Side-chain chemistry at an antibody interface with an RnfC domain

The surface covered by the binder is mostly loop, with valine, isoleucine and proline side chains lying among charged and polar ones. It belongs to an RnfC barrel sandwich hybrid domain-containing protein from Bacillota, and the binder is an antibody Fv. All structures and binding effects here are predicted by computation, not measured.

Target: MTNISLEPEVVYIAKSQHVGAPAIPVVSVGDHVSSGQLIGKIPENSLGAAIHASISGTVVEIGNSFIAVRRD

Starting Fv: VH: EVQLVESGGGVVQPGRSLRLSCAASGFTLSDYNMHWVRQAPGRGLEWVAVIKGYDGSTHYVDSVKGRFTISRDNSKNTLYLQMNSLRAEDTAVYFCASDDYYDPNNIHYWGQGTLVTVSS VL: DIQMTQSPSSLSASVGDRVTITCRASQSISDQLNWYQQKPGKAPNLLIFAADYLESGVPSRFSGSGSGTEFTLTISSLQPEDFAAYYCLQRYRAPRTFGQGTRLEIK

Residues are numbered sequentially along each chain, not by an antibody convention. Each variant is built from and compared with the parent sequence, the best design so far.

1. Light-chain S30E and R93S come first. Ser30 packs against target Ile62 and Gly63 and hydrogen-bonds to Gly63 and Asn64, while Arg93 rests on target Val29. The variant ranks lower. Glu30 gains a salt bridge to target Lys15 but loses those hydrogen bonds and Ile62, possibly a poor exchange. Ser93 still touches Val29.

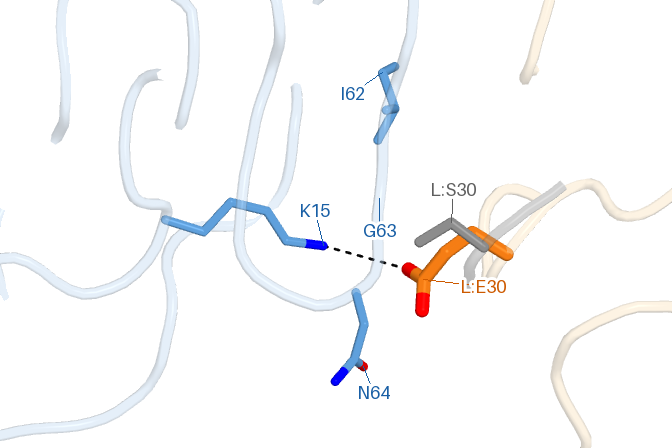
Light-chain S30E near target Lys15, Ile62, Gly63 and Asn64, with the old side chain gray, the new one orange and the target blue. Here and below, any dashes link polar atoms that lie close in one sampled model; the discussion ignores those that don't recur across predictions.

2. Heavy-chain Y54N and Y102D accompany light-chain D31E. Tyr54 has no steady contact, Tyr102 grazes target Lys41, and Asp31 grazes target Lys15. Predicted binding is stronger, and this becomes the parent sequence. Asp102 forms a salt bridge with Lys41, and the longer Glu31 forms one with Lys15. Pairing these lysines with acids plausibly helps; Asn54 remains uninvolved.

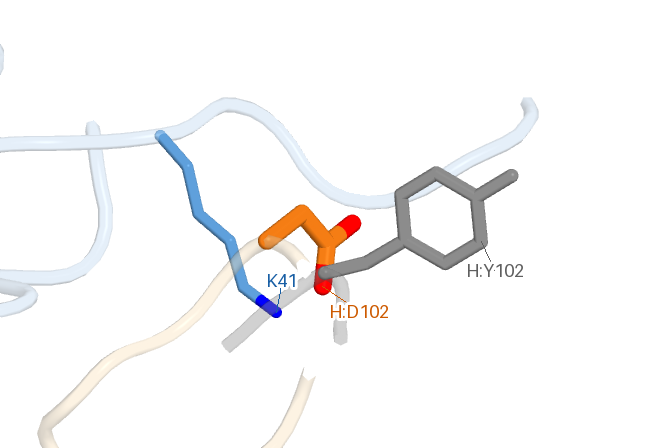
Heavy-chain Y102D beside target Lys41.

3. Heavy-chain D103G and N105G remove side chains that contact target Val26, Lys41, Val27 and Ser28. Light-chain S30W alters a contact with target Lys15, Ile62 and Gly63, and light-chain Y92H replaces a ring lying against target Val29 and Ile62. The combination underperforms badly in silico. No reliable pose emerges, so lost packing and added loop flexibility are only possible explanations.

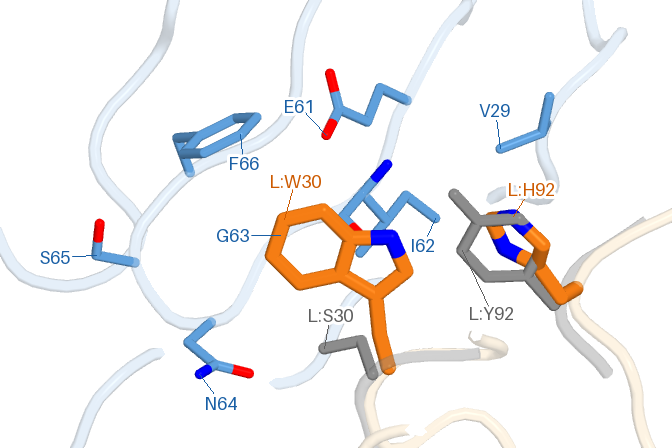
Light-chain S30W and Y92H, overlaid on the parent pose near target Val29, Ile62 and Gly63.

4. Heavy-chain P104V joins light-chain Q32R and Y92E. The old residues pack against target Val26, Pro25, and Val29 with Ile62, respectively. This set is predicted to be severely damaging, and its placement is uncertain. Putting charges against nonpolar side chains may be costly.

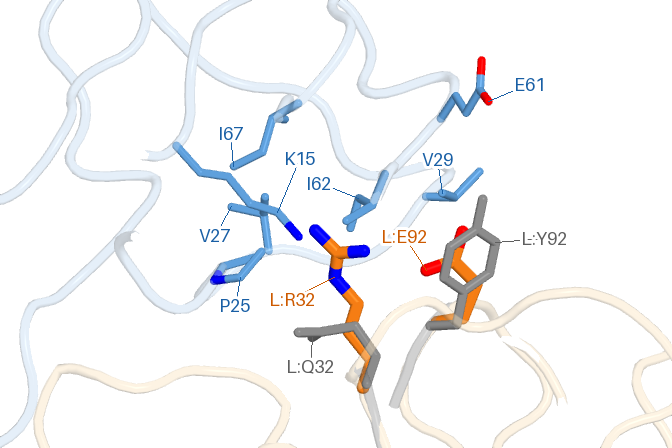
Light-chain Y92E and Q32R, overlaid on the parent pose near target Pro25, Val29 and Ile62.

5. The next replacements are light-chain R91M and R96Y. Arg91 hydrogen-bonds to the target Pro25 backbone and, through its own backbone, to Ser28; Arg96 has no steady contact. The variant outperforms its parent in silico, and both replacements are kept. Met91 retains the backbone bond, while Tyr96 packs against and hydrogen-bonds to target Ser28. That contact, or shedding positive charge near a largely nonpolar loop, could explain the gain.

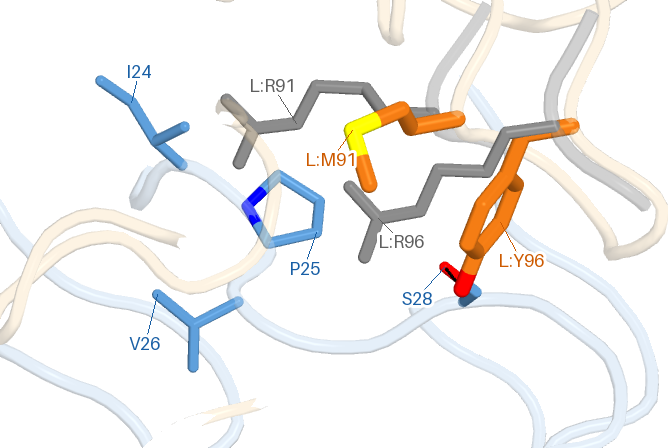
Light-chain R91M and R96Y near target Pro25 and Ser28.

6. Heavy-chain D99T, N105P and I107L come with light-chain Q32I. Asn105 packs on target Val26 and hydrogen-bonds to Val27 and Ser28, Gln32 touches target Pro25, and the other two lack steady contacts. The set is predicted to be advantageous and is carried forward. Pro105 keeps only the Val26 packing, and Ile32 spans target Pro25 and Ile62. Heavy-chain Asp102 loses its salt bridge but meets target Leu38, while heavy-chain Pro104 reaches target Ile24. Better nonpolar packing and a stiffer loop may outweigh the lost polar bonds.

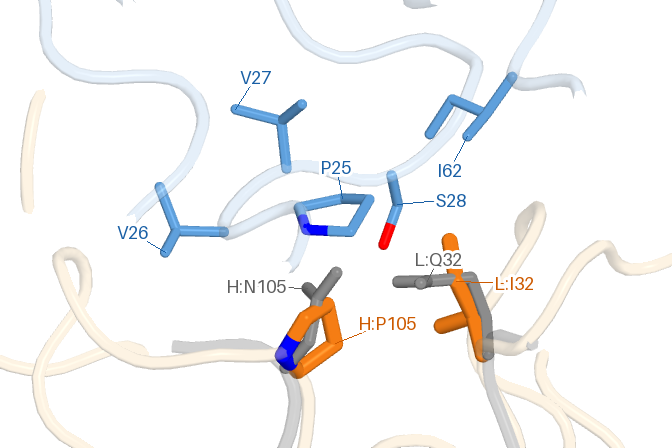
Heavy-chain N105P and light-chain Q32I near target Pro25, Val26 and Ile62.

7. Heavy-chain N54D and D103E are combined with light-chain Y92N and R93Y. Asn54 skims target His32 and Gln37, and Asp103 pairs with target Lys41. Tyr92 covers target Val29 and Ile62, hydrogen-bonding to both backbones, and Arg93 touches Val29. Predicted binding is much weaker. Glu103 and Tyr93 preserve their predecessors' contacts, but Asn92 keeps only the backbone bond to Val29, making the missing ring the leading suspect.

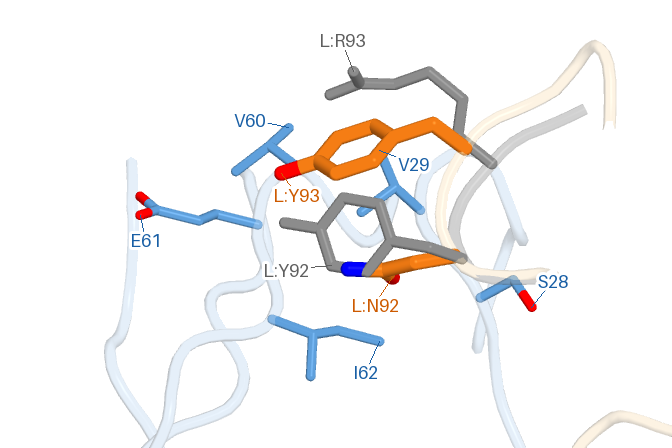
Light-chain Y92N and R93Y near target Val29 and Ile62.

8. Light-chain Y53D and A94L replace a tyrosine packed against target Ile24 and Pro43 and an alanine that brushes target Val29. The pair ranks far lower. Asp53 hardly reaches Ile24, and Leu94 adds nothing. A short, charged side chain probably cannot cover this hydrophobic patch as a ring does.

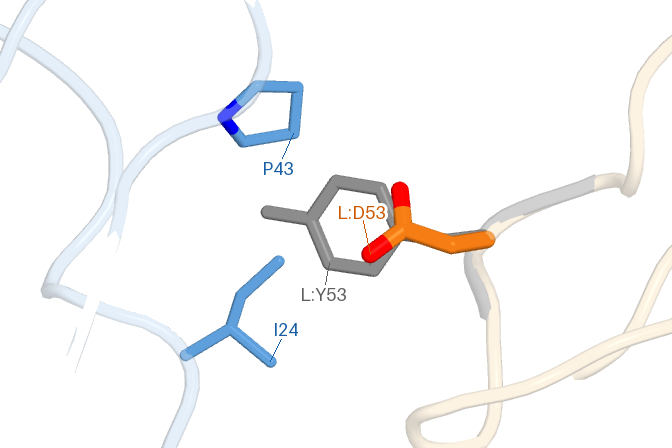
Light-chain Y53D beside target Ile24 and Pro43.

9. Heavy-chain P105K is tried with light-chain M91H and R93S. Pro105 sits on target Val26, Met91 bonds through its backbone to target Ser28, and Arg93 touches target Val29. In silico, the variant underperforms. The light-chain positions keep these contacts, but Lys105 has no steady partner, and heavy-chain Asp103 loses its salt bridge to target Lys41. Removing proline may unsettle the loop.

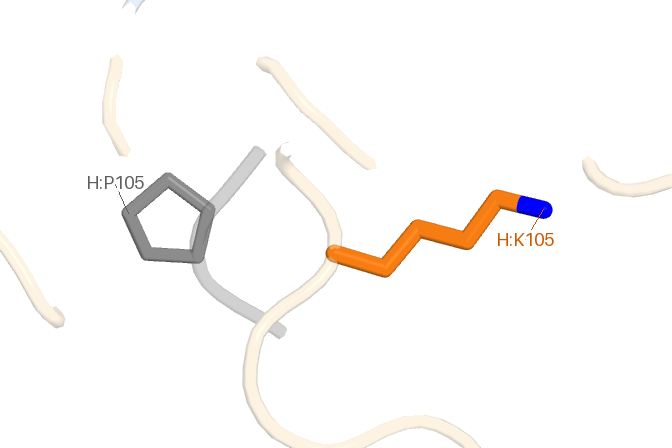
Heavy-chain P105K, with the parent overlaid on the variant's pose and no target residue near enough to draw.

10. Heavy-chain D102Y and P105W put aromatic rings where aspartate meets target Leu38 and Lys41 and proline meets Val26. A large predicted loss of binding follows. Tyr102 keeps the backbone bond to Lys41 but loses Leu38. Trp105 packs on target Ile24 and Val26, while heavy-chain Pro104 leaves Ile24. The bulk may disturb the loop's fit, though the contacts scarcely explain so large a drop.

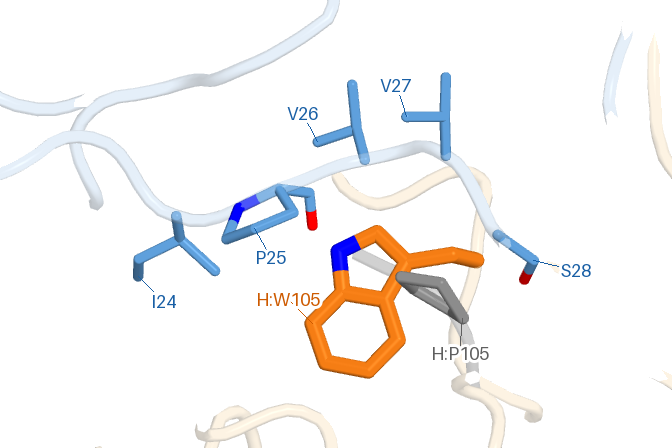
Heavy-chain P105W near target Ile24 and Val26.

11. Heavy-chain K52R alters the salt-bridge partner of target Asp31. Light-chain S30N, Y92N and R93I alter contacts with target Lys15, Gly63, Ile62 and Val29. The variant falls far below the parent sequence in the ranking and has no dependable pose. Tyr92 is again absent, but any of the replacements could contribute.

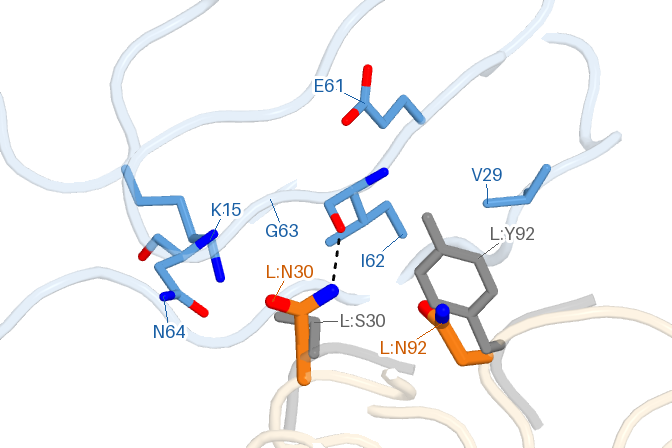
Light-chain Y92N and S30N near target Lys15, Val29 and Ile62.

12. Heavy-chain Y101R and D102G accompany light-chain S30Y and Y53L. Tyr101 grazes target Val26, and Asp102 contacts target Leu38 and Lys41. Ser30 meets target Lys15, Ile62 and Gly63, and Tyr53 covers target Ile24 and Pro43. Together they are predicted to be very damaging. Tyr30 trades its hydrogen bonds for one to target Glu61 and packs along Ile62 to Asn64. Gly102 makes only glancing contact and Leu53 misses Pro43, losses that probably outweigh the added packing.

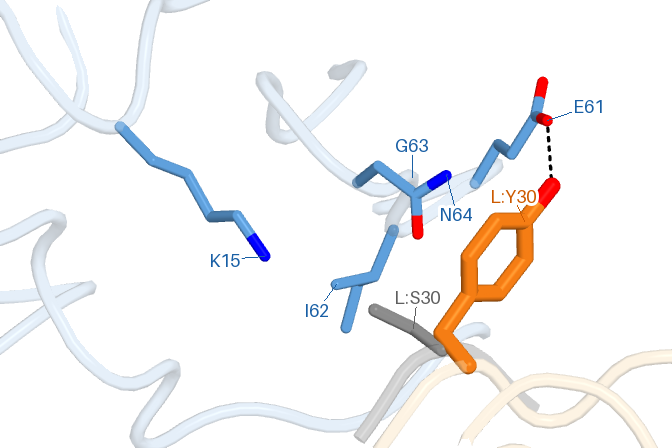
Light-chain S30Y near target Lys15, Glu61, Ile62, Gly63 and Asn64.

13. Heavy-chain P105K is combined with light-chain E31D, I32Q and D52S. Pro105 touches target Val26, Glu31 target Lys15 and Pro25, and Ile32 target Pro25 and Ile62; Asp52 has no steady contact. Predicted binding is weaker. Lys105 now reaches target Val26 and Val27, and Gln32 retains the packing, but light-chain Asp31 loses the Lys15 salt bridge. As in the starting design, aspartate seems too short here.

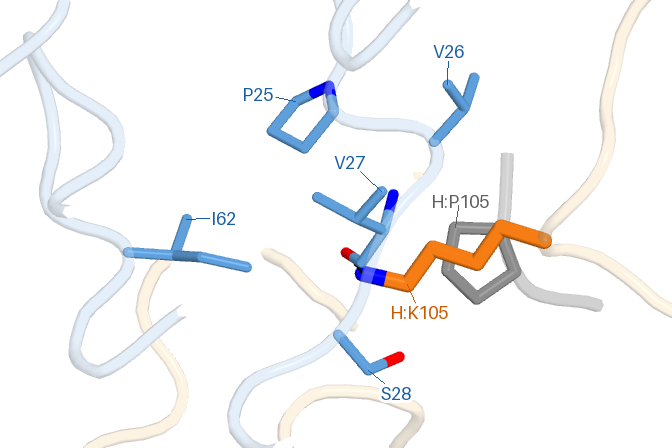
Heavy-chain P105K near target Val26 and Val27.

14. Light-chain E31N and Y92R remove the acid paired with target Lys15 and the ring on target Val29 and Ile62. The variant ranks much lower, without a trustworthy pose. Losing either charge pairing or hydrophobic cover could be responsible.

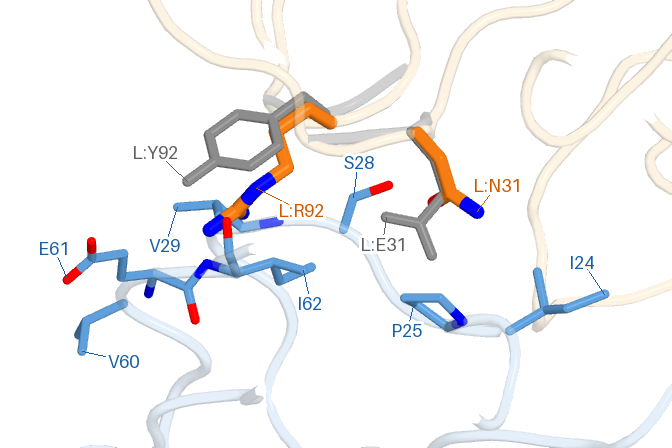
Light-chain Y92R and E31N, overlaid on the parent pose near target Pro25, Val29 and Ile62.

15. Heavy-chain D102E and P105Y change residues touching target Leu38, Lys41 and Val26. Light-chain S30T and Y92N change those touching target Lys15, Gly63, Ile62 and Val29. The modelled outcome is much weaker binding, with no convincing pose. This fits the other variants lacking Tyr92 or Pro105, without separating their effects.

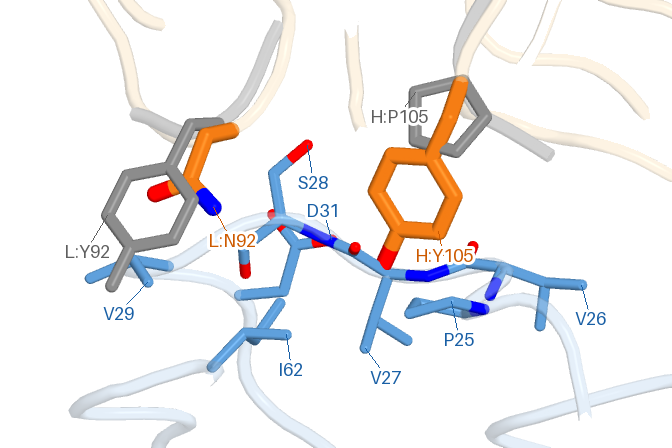
Heavy-chain P105Y and light-chain Y92N, overlaid on the parent pose near target Val26, Val29 and Ile62.

Variant 6 is the best overall, ranking far above the start with a confidently predicted interface. It carries heavy-chain Y54N, D99T, Y102D, N105P and I107L, and light-chain D31E, Q32I, R91M and R96Y.

Final Fv: VH: EVQLVESGGGVVQPGRSLRLSCAASGFTLSDYNMHWVRQAPGRGLEWVAVIKGNDGSTHYVDSVKGRFTISRDNSKNTLYLQMNSLRAEDTAVYFCASTDYDDPPNLHYWGQGTLVTVSS VL: DIQMTQSPSSLSASVGDRVTITCRASQSISEILNWYQQKPGKAPNLLIFAADYLESGVPSRFSGSGSGTEFTLTISSLQPEDFAAYYCLQMYRAPYTFGQGTRLEIK

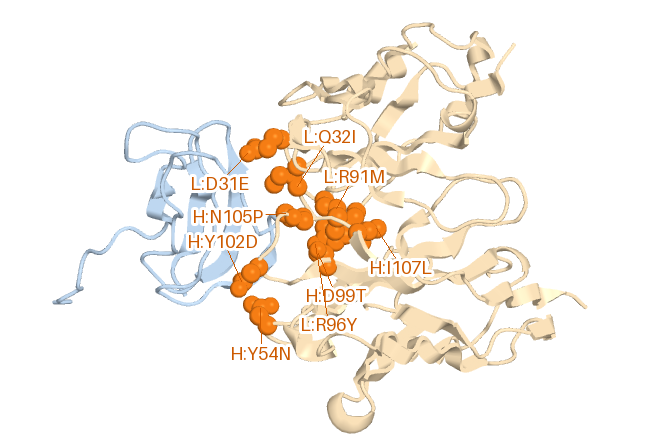
The final complex, with the target pale blue, the binder pale orange and side chains that differ from the start as orange spheres.

The predictions favor covering the target's nonpolar residues: light-chain Tyr92 on Val29 and Ile62, light-chain Tyr53 on Ile24 and Pro43, light-chain Ile32 on Pro25 and Ile62, and compact heavy-chain Pro104 and Pro105 on Val26. They also favor matching its charges, with light-chain Glu31 at Lys15, heavy-chain Asp102 and Asp103 near Lys41, and heavy-chain Lys52 at Asp31. Small, polar light-chain Ser30 suits the target's Gly63 backbone.

They disfavor losing either of those tyrosines, shortening or neutralizing light-chain Glu31, and putting lysine or aromatic bulk at heavy-chain position 105. Every variant that replaces light-chain Tyr92 ranks far lower, but no replacement is tested alone, so each preference remains an inference.